Mutating a nanobody against a Hydrogenobaculum FeoA protein

A loop proline, with a valine beside it and a partly basic helix nearby, marks the site where this nanobody is modelled on its target, a FeoA family protein from an unclassified Hydrogenobaculum. Every structure and outcome here is a computed prediction, and none was measured at the bench.

Target sequence: MRLVEATQDKELKIKGYVVKGHNENPGWKRKLISMGIVPGVSVKILRKDDRNMILKVYNSRISICNCLADKVEVE

Starting nanobody: QVQLVESGGGLVQAGGSLRLSCAASGFTASTYDMYWYRQAPGKEREWVAAILAGDDSTEYADSVKGRFTISRDNAKNTVYLQMNSLKPEDTAVYYCYVKIGVPYWGQGTQVTVSA

The predicted pose of the binder on its target:
Amino acid sequence: MRLVEATQDKELKIKGYVVKGHNENPGWKRKLISMGIVPGVSVKILRKDDRNMILKVYNSRISICNCLADKVEVE
Amino acid sequence: QVQLVESGGGLVQAGGSLRLSCAASGFTASTYDMYWYRQAPGKEREWVAAILAGDDSTEYADSVKGRFTISRDNAKNTVYLQMNSLKPEDTAVYYCYVKIGVPYWGQGTQVTVSA
């Protein structure tokens, strides 16, 4: 399931990224990693609208666009 | 098959340093993104550092930036975490992680930082 499609206020676990090729480190992937959105991390959607969402990652709140959320797989 | 074995943990005083090792077997470590996580007692496991396949670029959690350095020795198939300026808050079990289809975790190595 993509993070952009996930239910608000539910504990989710990051599975990985939607990548097209091996060993590619596009700017969006590096940005997600730098924000702590990495495989095996638990996150929760606190708010979302048509463009963006606010995520809880550990004790932090971060904002990402739905375009980035569409590149993340969760379970 | 795929195995990750962490070592190098121990007891150290605040301000000290430790170097953790993650020996990889059953796969070529340089071809996958590799990660360090840590888990303190009673807390959720948290991400610490990443080294990315392809260009070996690195990323760090804000709580460790400037103090920790992740690196990879391809000849030894080993990933390292150099931890400097250690604080009591860094006390945790440190885990190495890779995803090759499915997630693989090491057994962990204990780091204890005394005040």

Numbering runs sequentially along each chain and follows no antibody scheme. At the outset, the binder's Tyr35, Tyr37, Trp47 and Tyr97 gather around target Val38 and Pro39, while its Asp33, Leu52 and Glu59 face the target helix bearing Lys29, Arg30 and Ile33. Each mutant is made from the running best binder and compared with it.

1. The mutant has histidine in place of Asp55 and tyrosine in place of Glu59, both in CDR2. The aspartate hydrogen-bonds to target Asn25, while the glutamate pairs with target Arg30 and rests against Ile33 and Ser34. Introducing both leaves predicted affinity about unchanged, and neither is kept. The tyrosine covers the same three residues and the histidine grazes Arg30, so packing may offset the lost polar bonds.

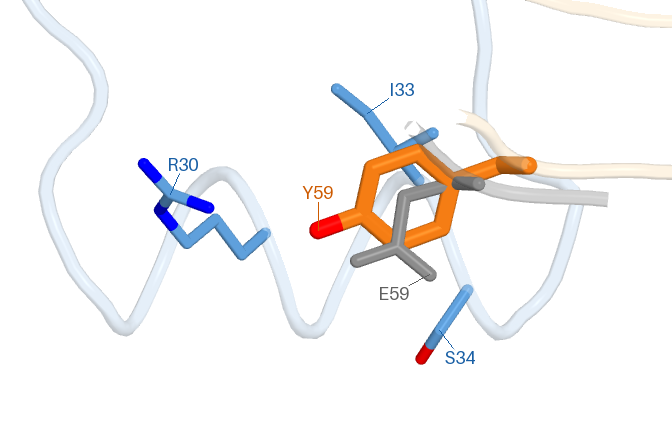
Tyrosine (orange, new) in place of Glu59 (gray, old), with target Arg30, Ile33 and Ser34 in blue. Throughout, dashed lines are the polar contacts of just the one model drawn; the text counts only contacts that most of the models share.

2. Serine goes in place of Tyr35, a CDR1 residue lying on target Val38 and Pro39, and phenylalanine in place of Ala50, a CDR2 residue just reaching target Ile33. The pair renders the binder less sticky in the prediction. The phenylalanine meets target Ile33 and Val38, but the serine finds no lasting partner. The new ring apparently cannot substitute for the old, though either mutation could be responsible.

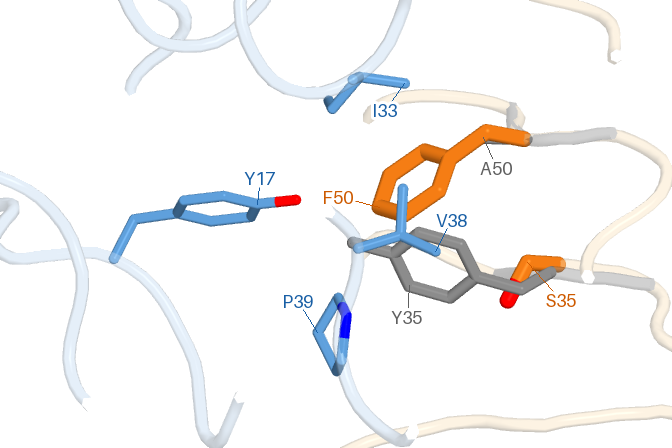
Phenylalanine in place of Ala50 and serine in place of Tyr35, with target Tyr17, Ile33, Val38 and Pro39.

3. Glutamine in place of Ala53 (CDR2) comes with valine in place of Lys99 (CDR3). The alanine has a backbone hydrogen bond to target Asn25, and the lysine bonds to the backbone of target Lys15. The change helps predicted binding, and this mutant becomes the running best. Glutamine keeps the backbone bond, while valine only brushes target Lys15 and Pro39. Binder Tyr37 and Tyr97 now reach target Gly40, Tyr37 also meets Val41, and binder Glu44 no longer sits near the like charge of target Glu11. Closer seating on the loop may explain the gain, which cannot be assigned to either mutation alone.

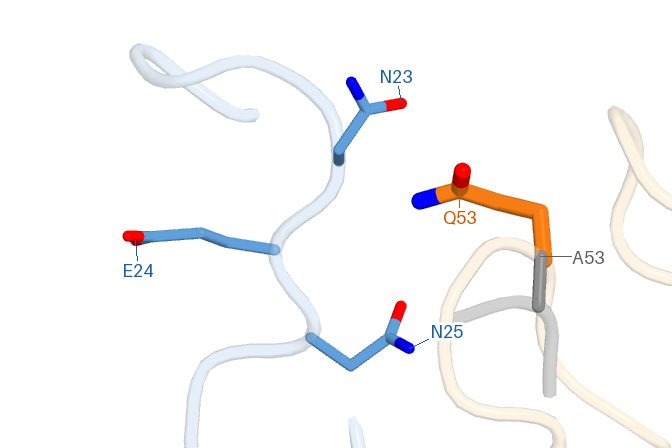
Glutamine in place of Ala53, with target Asn23, Glu24 and Asn25.

4. Arginine in place of Tyr35 exchanges the ring on target Val38 and Pro39 for a flexible, charged chain. The computed verdict is a large loss. The complex cannot be modelled reliably, so there are no contacts to read, but a charge plausibly suits this nonpolar patch poorly.

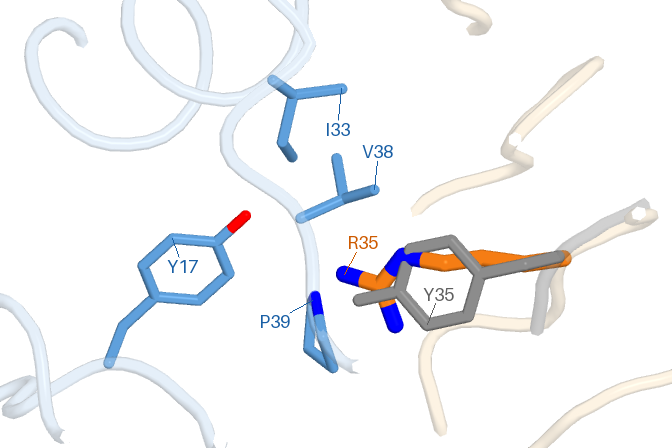
Arginine in place of Tyr35, with target Tyr17, Ile33, Val38 and Pro39.

5. Phenylalanine goes in place of Leu52, which sits in CDR2 against target Asn25, Arg30 and Ile33. This appears to compromise predicted binding severely. The ring touches the same residues, and binder Ser57 gains a hydrogen bond to target Arg30, so the contacts do not explain the loss.

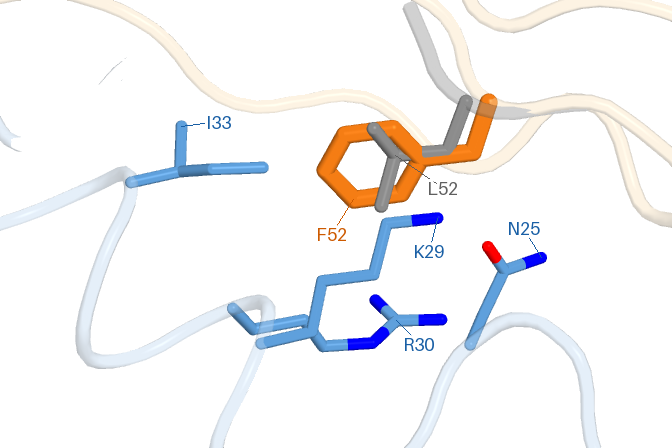
Phenylalanine in place of Leu52, with target Asn25, Lys29, Arg30 and Ile33.

6. Isoleucine in place of Ala50 enlarges a side chain that only skims target Ile33. Introducing it sharply decreases predicted affinity. The isoleucine presses on Ile33 and binder Ser57 bonds to target Arg30, but binder Tyr35 leaves target Val38. Bulk here may push the neighbouring ring out of position.

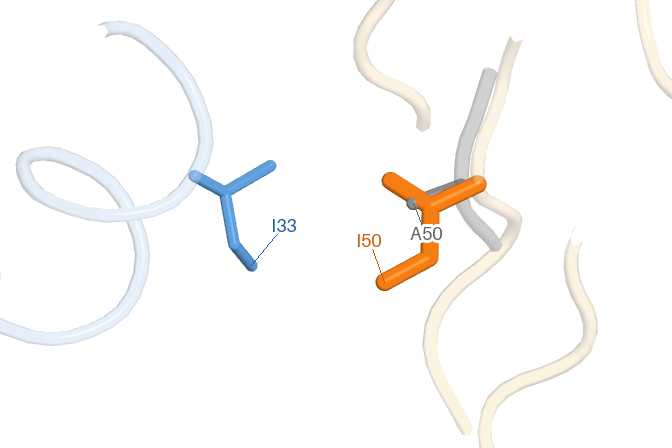
Isoleucine in place of Ala50, with target Ile33.

7. Tyrosine in place of Leu52 brings a hydroxyl-bearing ring to the position touching target Asn25, Arg30 and Ile33. As modelled, it renders the binder far less sticky. No trustworthy placement emerges, but the two aromatic mutants together suggest that this spot fits leucine's smaller, branched shape.

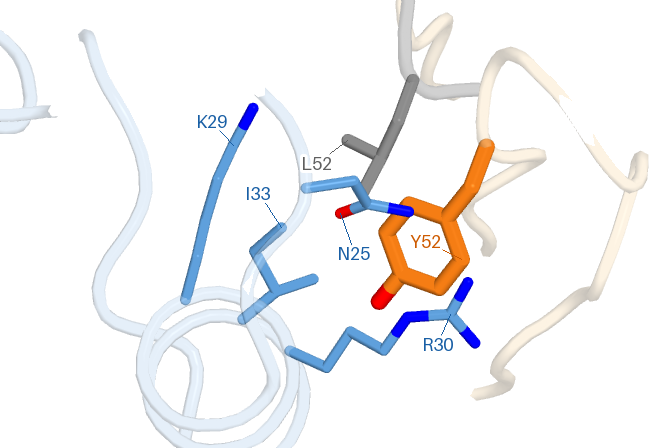
Tyrosine in place of Leu52, with target Asn25, Lys29, Arg30 and Ile33.

8. Glutamate in place of Asp33 adds one methylene to the CDR1 acid that forms a salt bridge with target Lys29. The change hurts predicted binding badly. The bridge survives, so the contacts offer no explanation, although the longer chain might reach its partner only with strain.

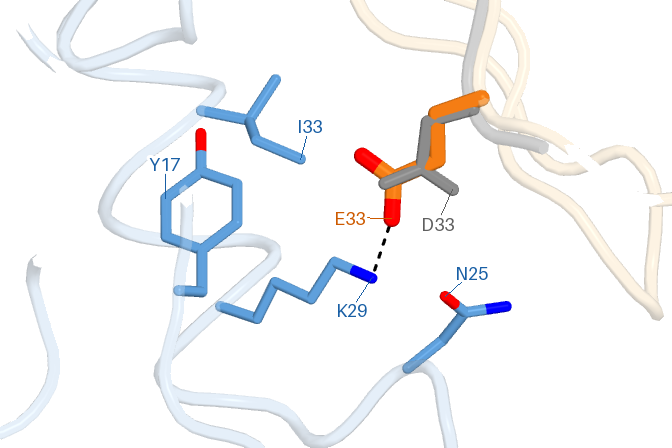
Glutamate in place of Asp33, with target Tyr17, Asn25, Lys29 and Ile33.

9. Phenylalanine goes in place of Glu59, which pairs with target Arg30 and leans on Ile33. The predicted result is a gain, and the mutation joins the running best. The ring lies against both residues, probably exploiting the hydrocarbon stem of the arginine as well as the isoleucine. Binder Tyr37 adds a hydrogen bond to the backbone of target Val41, while binder Leu52 leaves Arg30. Binder Glu44 meets target Tyr58 but again approaches target Glu11.

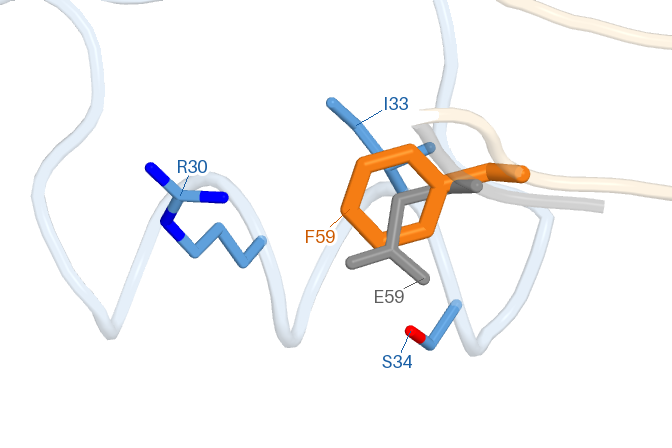
Phenylalanine in place of Glu59, with target Arg30, Ile33 and Ser34.

10. Glutamate goes in place of Pro103, a CDR3 residue with no persistent target contact. In the calculation this appears to boost binding, and it is carried forward. The acid forms a salt bridge with target Lys13, and binder Tyr97 gains a hydrogen bond to the backbone of target Gly40, though binder Glu44 leaves target Tyr58. The new charge pair probably anchors CDR3.

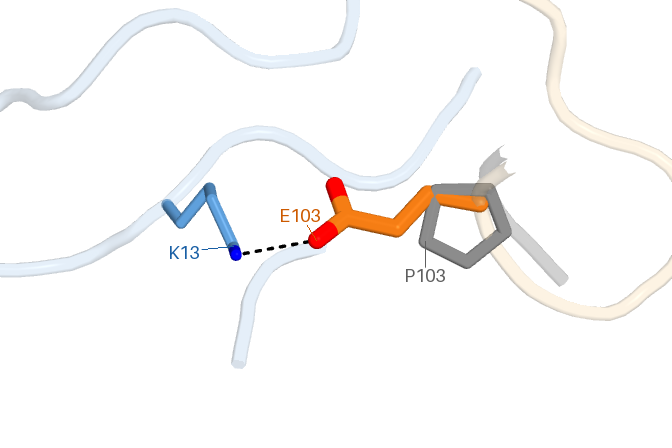
Glutamate in place of Pro103, with target Lys13.

11. Leucine in place of Ala50 accompanies tyrosine in place of Asp55. The alanine grazes target Ile33, and the aspartate by now pairs with target Arg30 as well as bonding to Asn25. Introducing both greatly lowers predicted affinity. The tyrosine holds nothing steadily. Leucine reaches target Ile33 and Val38, which lose contact with binder Leu52 and Tyr35 respectively. That resembles the crowding suspected in mutant 6, though the two mutations are not separated here.

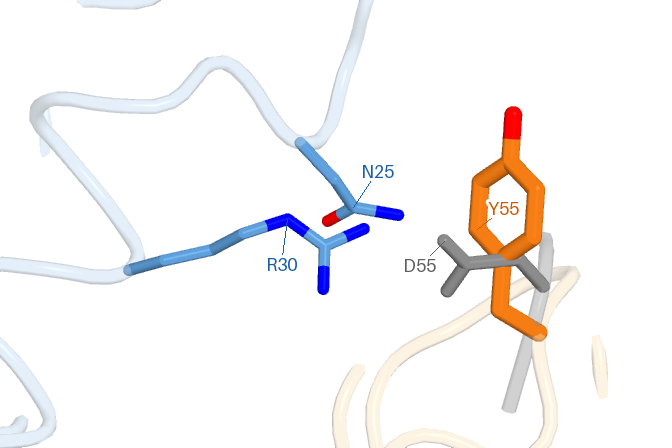
Tyrosine in place of Asp55, with target Asn25 and Arg30.

12. Threonine in place of Asp55 puts a small, uncharged side chain where the acid engages target Asn25 and Arg30. The binder is predicted to be about as sticky as before, and the running best stands. Threonine only brushes Asn25, while binder Leu52 regains Arg30. The aspartate's bonds seem to be worth little, or else that packing compensates.

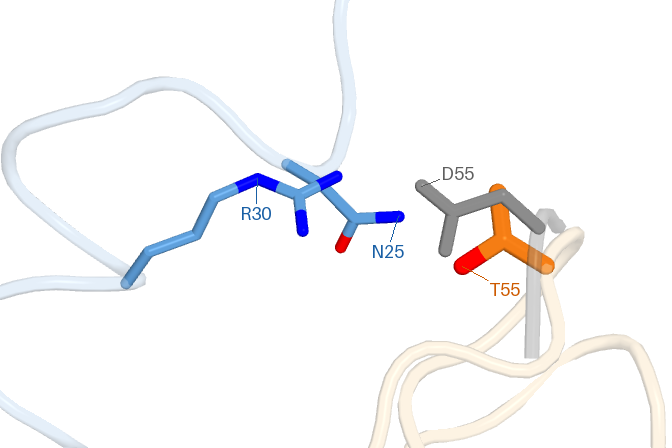
Threonine in place of Asp55, with target Asn25 and Arg30.

13. Tryptophan goes in place of Tyr97, the CDR3 residue that covers target Pro39 and Gly40 and bonds to the Gly40 backbone. The change greatly hurts modelled binding. The indole covers both residues without making that bond, and binder Tyr37 loses its own bond to target Val41. A larger ring probably disturbs the hydrogen bonding along this stretch of backbone.

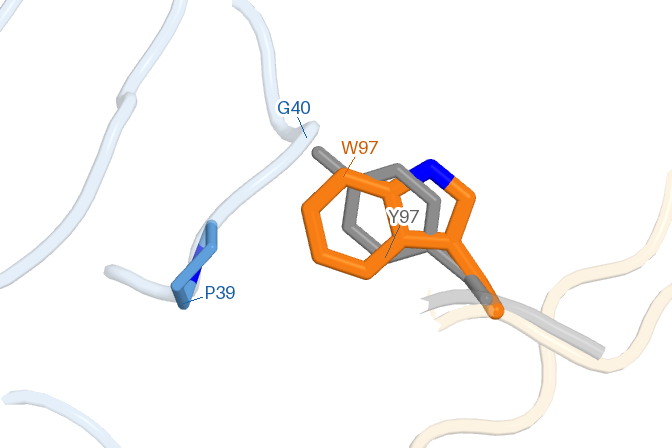
Tryptophan in place of Tyr97, with target Pro39 and Gly40.

14. Serine in place of Asp33 swaps the partner of target Lys29 for a short hydroxyl side chain. The computed verdict is a heavy loss. The binder adopts a different pose, with the serine bonded to the backbone of target Ser34. The aspartate may help set the binder's orientation, and mutant 8 suggests that its length matters along with its charge.

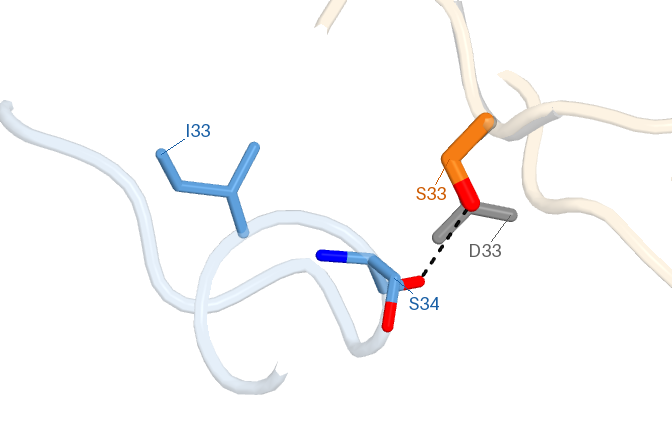
Serine in place of Asp33, with the old binder laid onto the new pose beside target Ile33 and Ser34.

15. Arginine in place of Tyr97 offers a different hydrogen-bond donor where the ring meets target Pro39 and Gly40. It appears to weaken predicted binding greatly. Arginine lies on Pro39 and bonds to its backbone, and binder Phe59 reaches target Ser34. However, binder Tyr37 lets go of target Val41, and binder Glu103 loses target Lys13. The cost seems to spread through the neighbouring contacts.

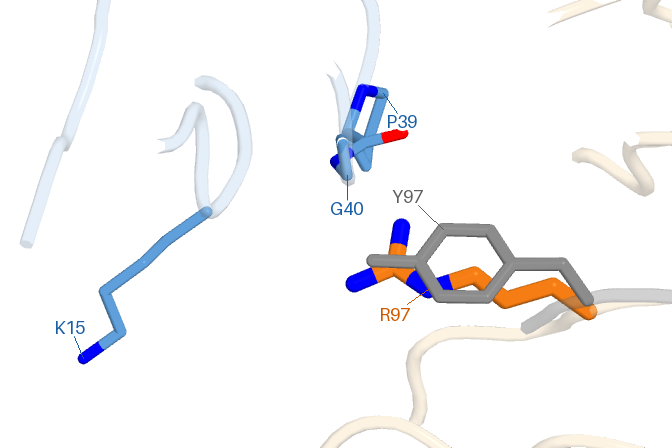
Arginine in place of Tyr97, with target Lys15, Pro39 and Gly40.

16. Alanine in place of Phe59 and isoleucine in place of Tyr97 replace two rings, one on target Arg30 and Ile33, the other on target Pro39 and Gly40. Introducing them cuts predicted affinity steeply. Alanine scarcely reaches Ile33, isoleucine has no stable contact, and binder Tyr37 loses its bond to target Val41. Both lost rings probably contribute, despite a new contact between binder Gln53 and target Asn23.

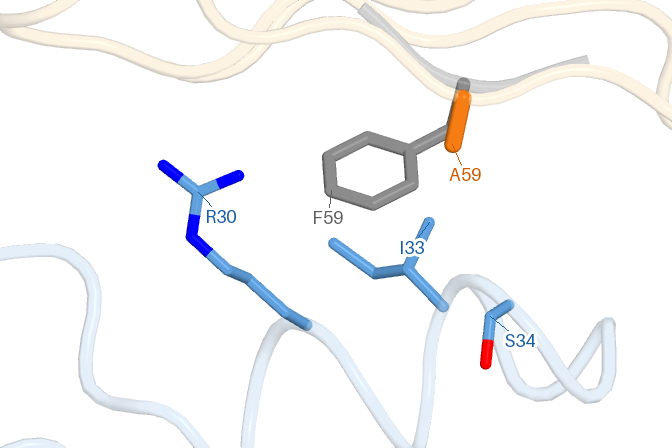
Alanine in place of Phe59, with target Arg30, Ile33 and Ser34.

17. Glycine in place of Leu52 comes with leucine in place of Ser57, both in CDR2. The original leucine rests on target Asn25 and Ile33, and the serine hydrogen-bonds to target Arg30. The pair renders the modelled binder much less sticky. Glycine hardly reaches Asn25, and the new leucine lies against Arg30 without the bond. Binder Trp47 loses target Ile33, and binder Gln53 trades target Glu24 for Asn23. Uncovering Ile33 is a likely cost, but neither mutation is tested alone.

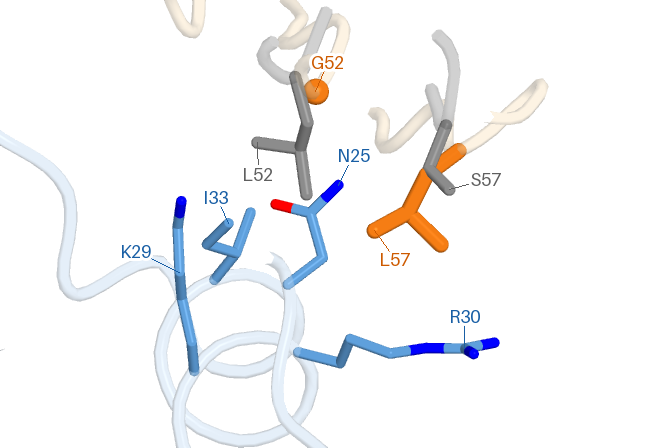
Glycine in place of Leu52 and leucine in place of Ser57, with target Asn25, Lys29, Arg30 and Ile33.

The best design overall is mutant 10, which carries Gln53, Val99, Phe59 and Glu103. It is predicted to bind far better than the starting nanobody, and its interface is modelled with confidence.

Final sequence: QVQLVESGGGLVQAGGSLRLSCAASGFTASTYDMYWYRQAPGKEREWVAAILQGDDSTFYADSVKGRFTISRDNAKNTVYLQMNSLKPEDTAVYYCYVVIGVEYWGQGTQVTVSA

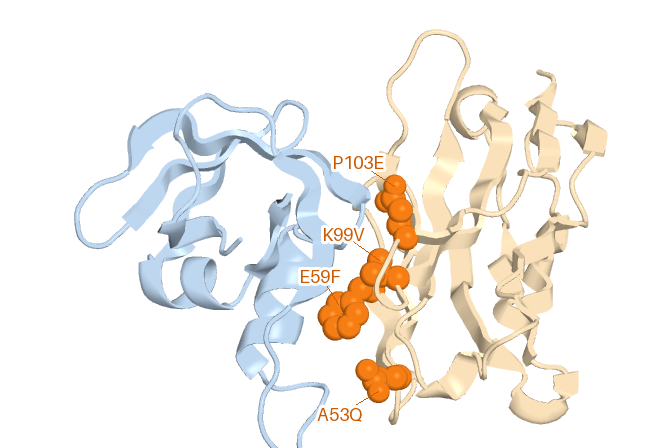
The final complex, with the target pale blue, the binder pale orange and side chains that differ from the start as orange spheres.

The predictions favor an aromatic binder face over the target stretch from Gly36 to Val41, supplied by Tyr35, Tyr97 and the framework residues Tyr37 and Trp47, although the framework pair is never varied. Tyrosine suits position 97, probably because it both packs and bonds to the target backbone. Against the target helix, they favor aspartate at binder position 33 for Lys29, leucine at 52 for Ile33, and phenylalanine at 59 across Arg30 and Ile33. Glutamate at binder position 103 gives target Lys13 a partner. Binder Gln53 and Val99 are supported only as a pair, and position 55 can do without its charge.

The changes to avoid in the binder are added bulk at 50, rings at 52, a longer acid or a serine at 33, and the replacement of Tyr35 or Tyr97. Several such mutants keep or add contacts and still fare far worse in the predictions, so a side chain should be judged by its fit and by what its neighbours lose, as well as by what it touches.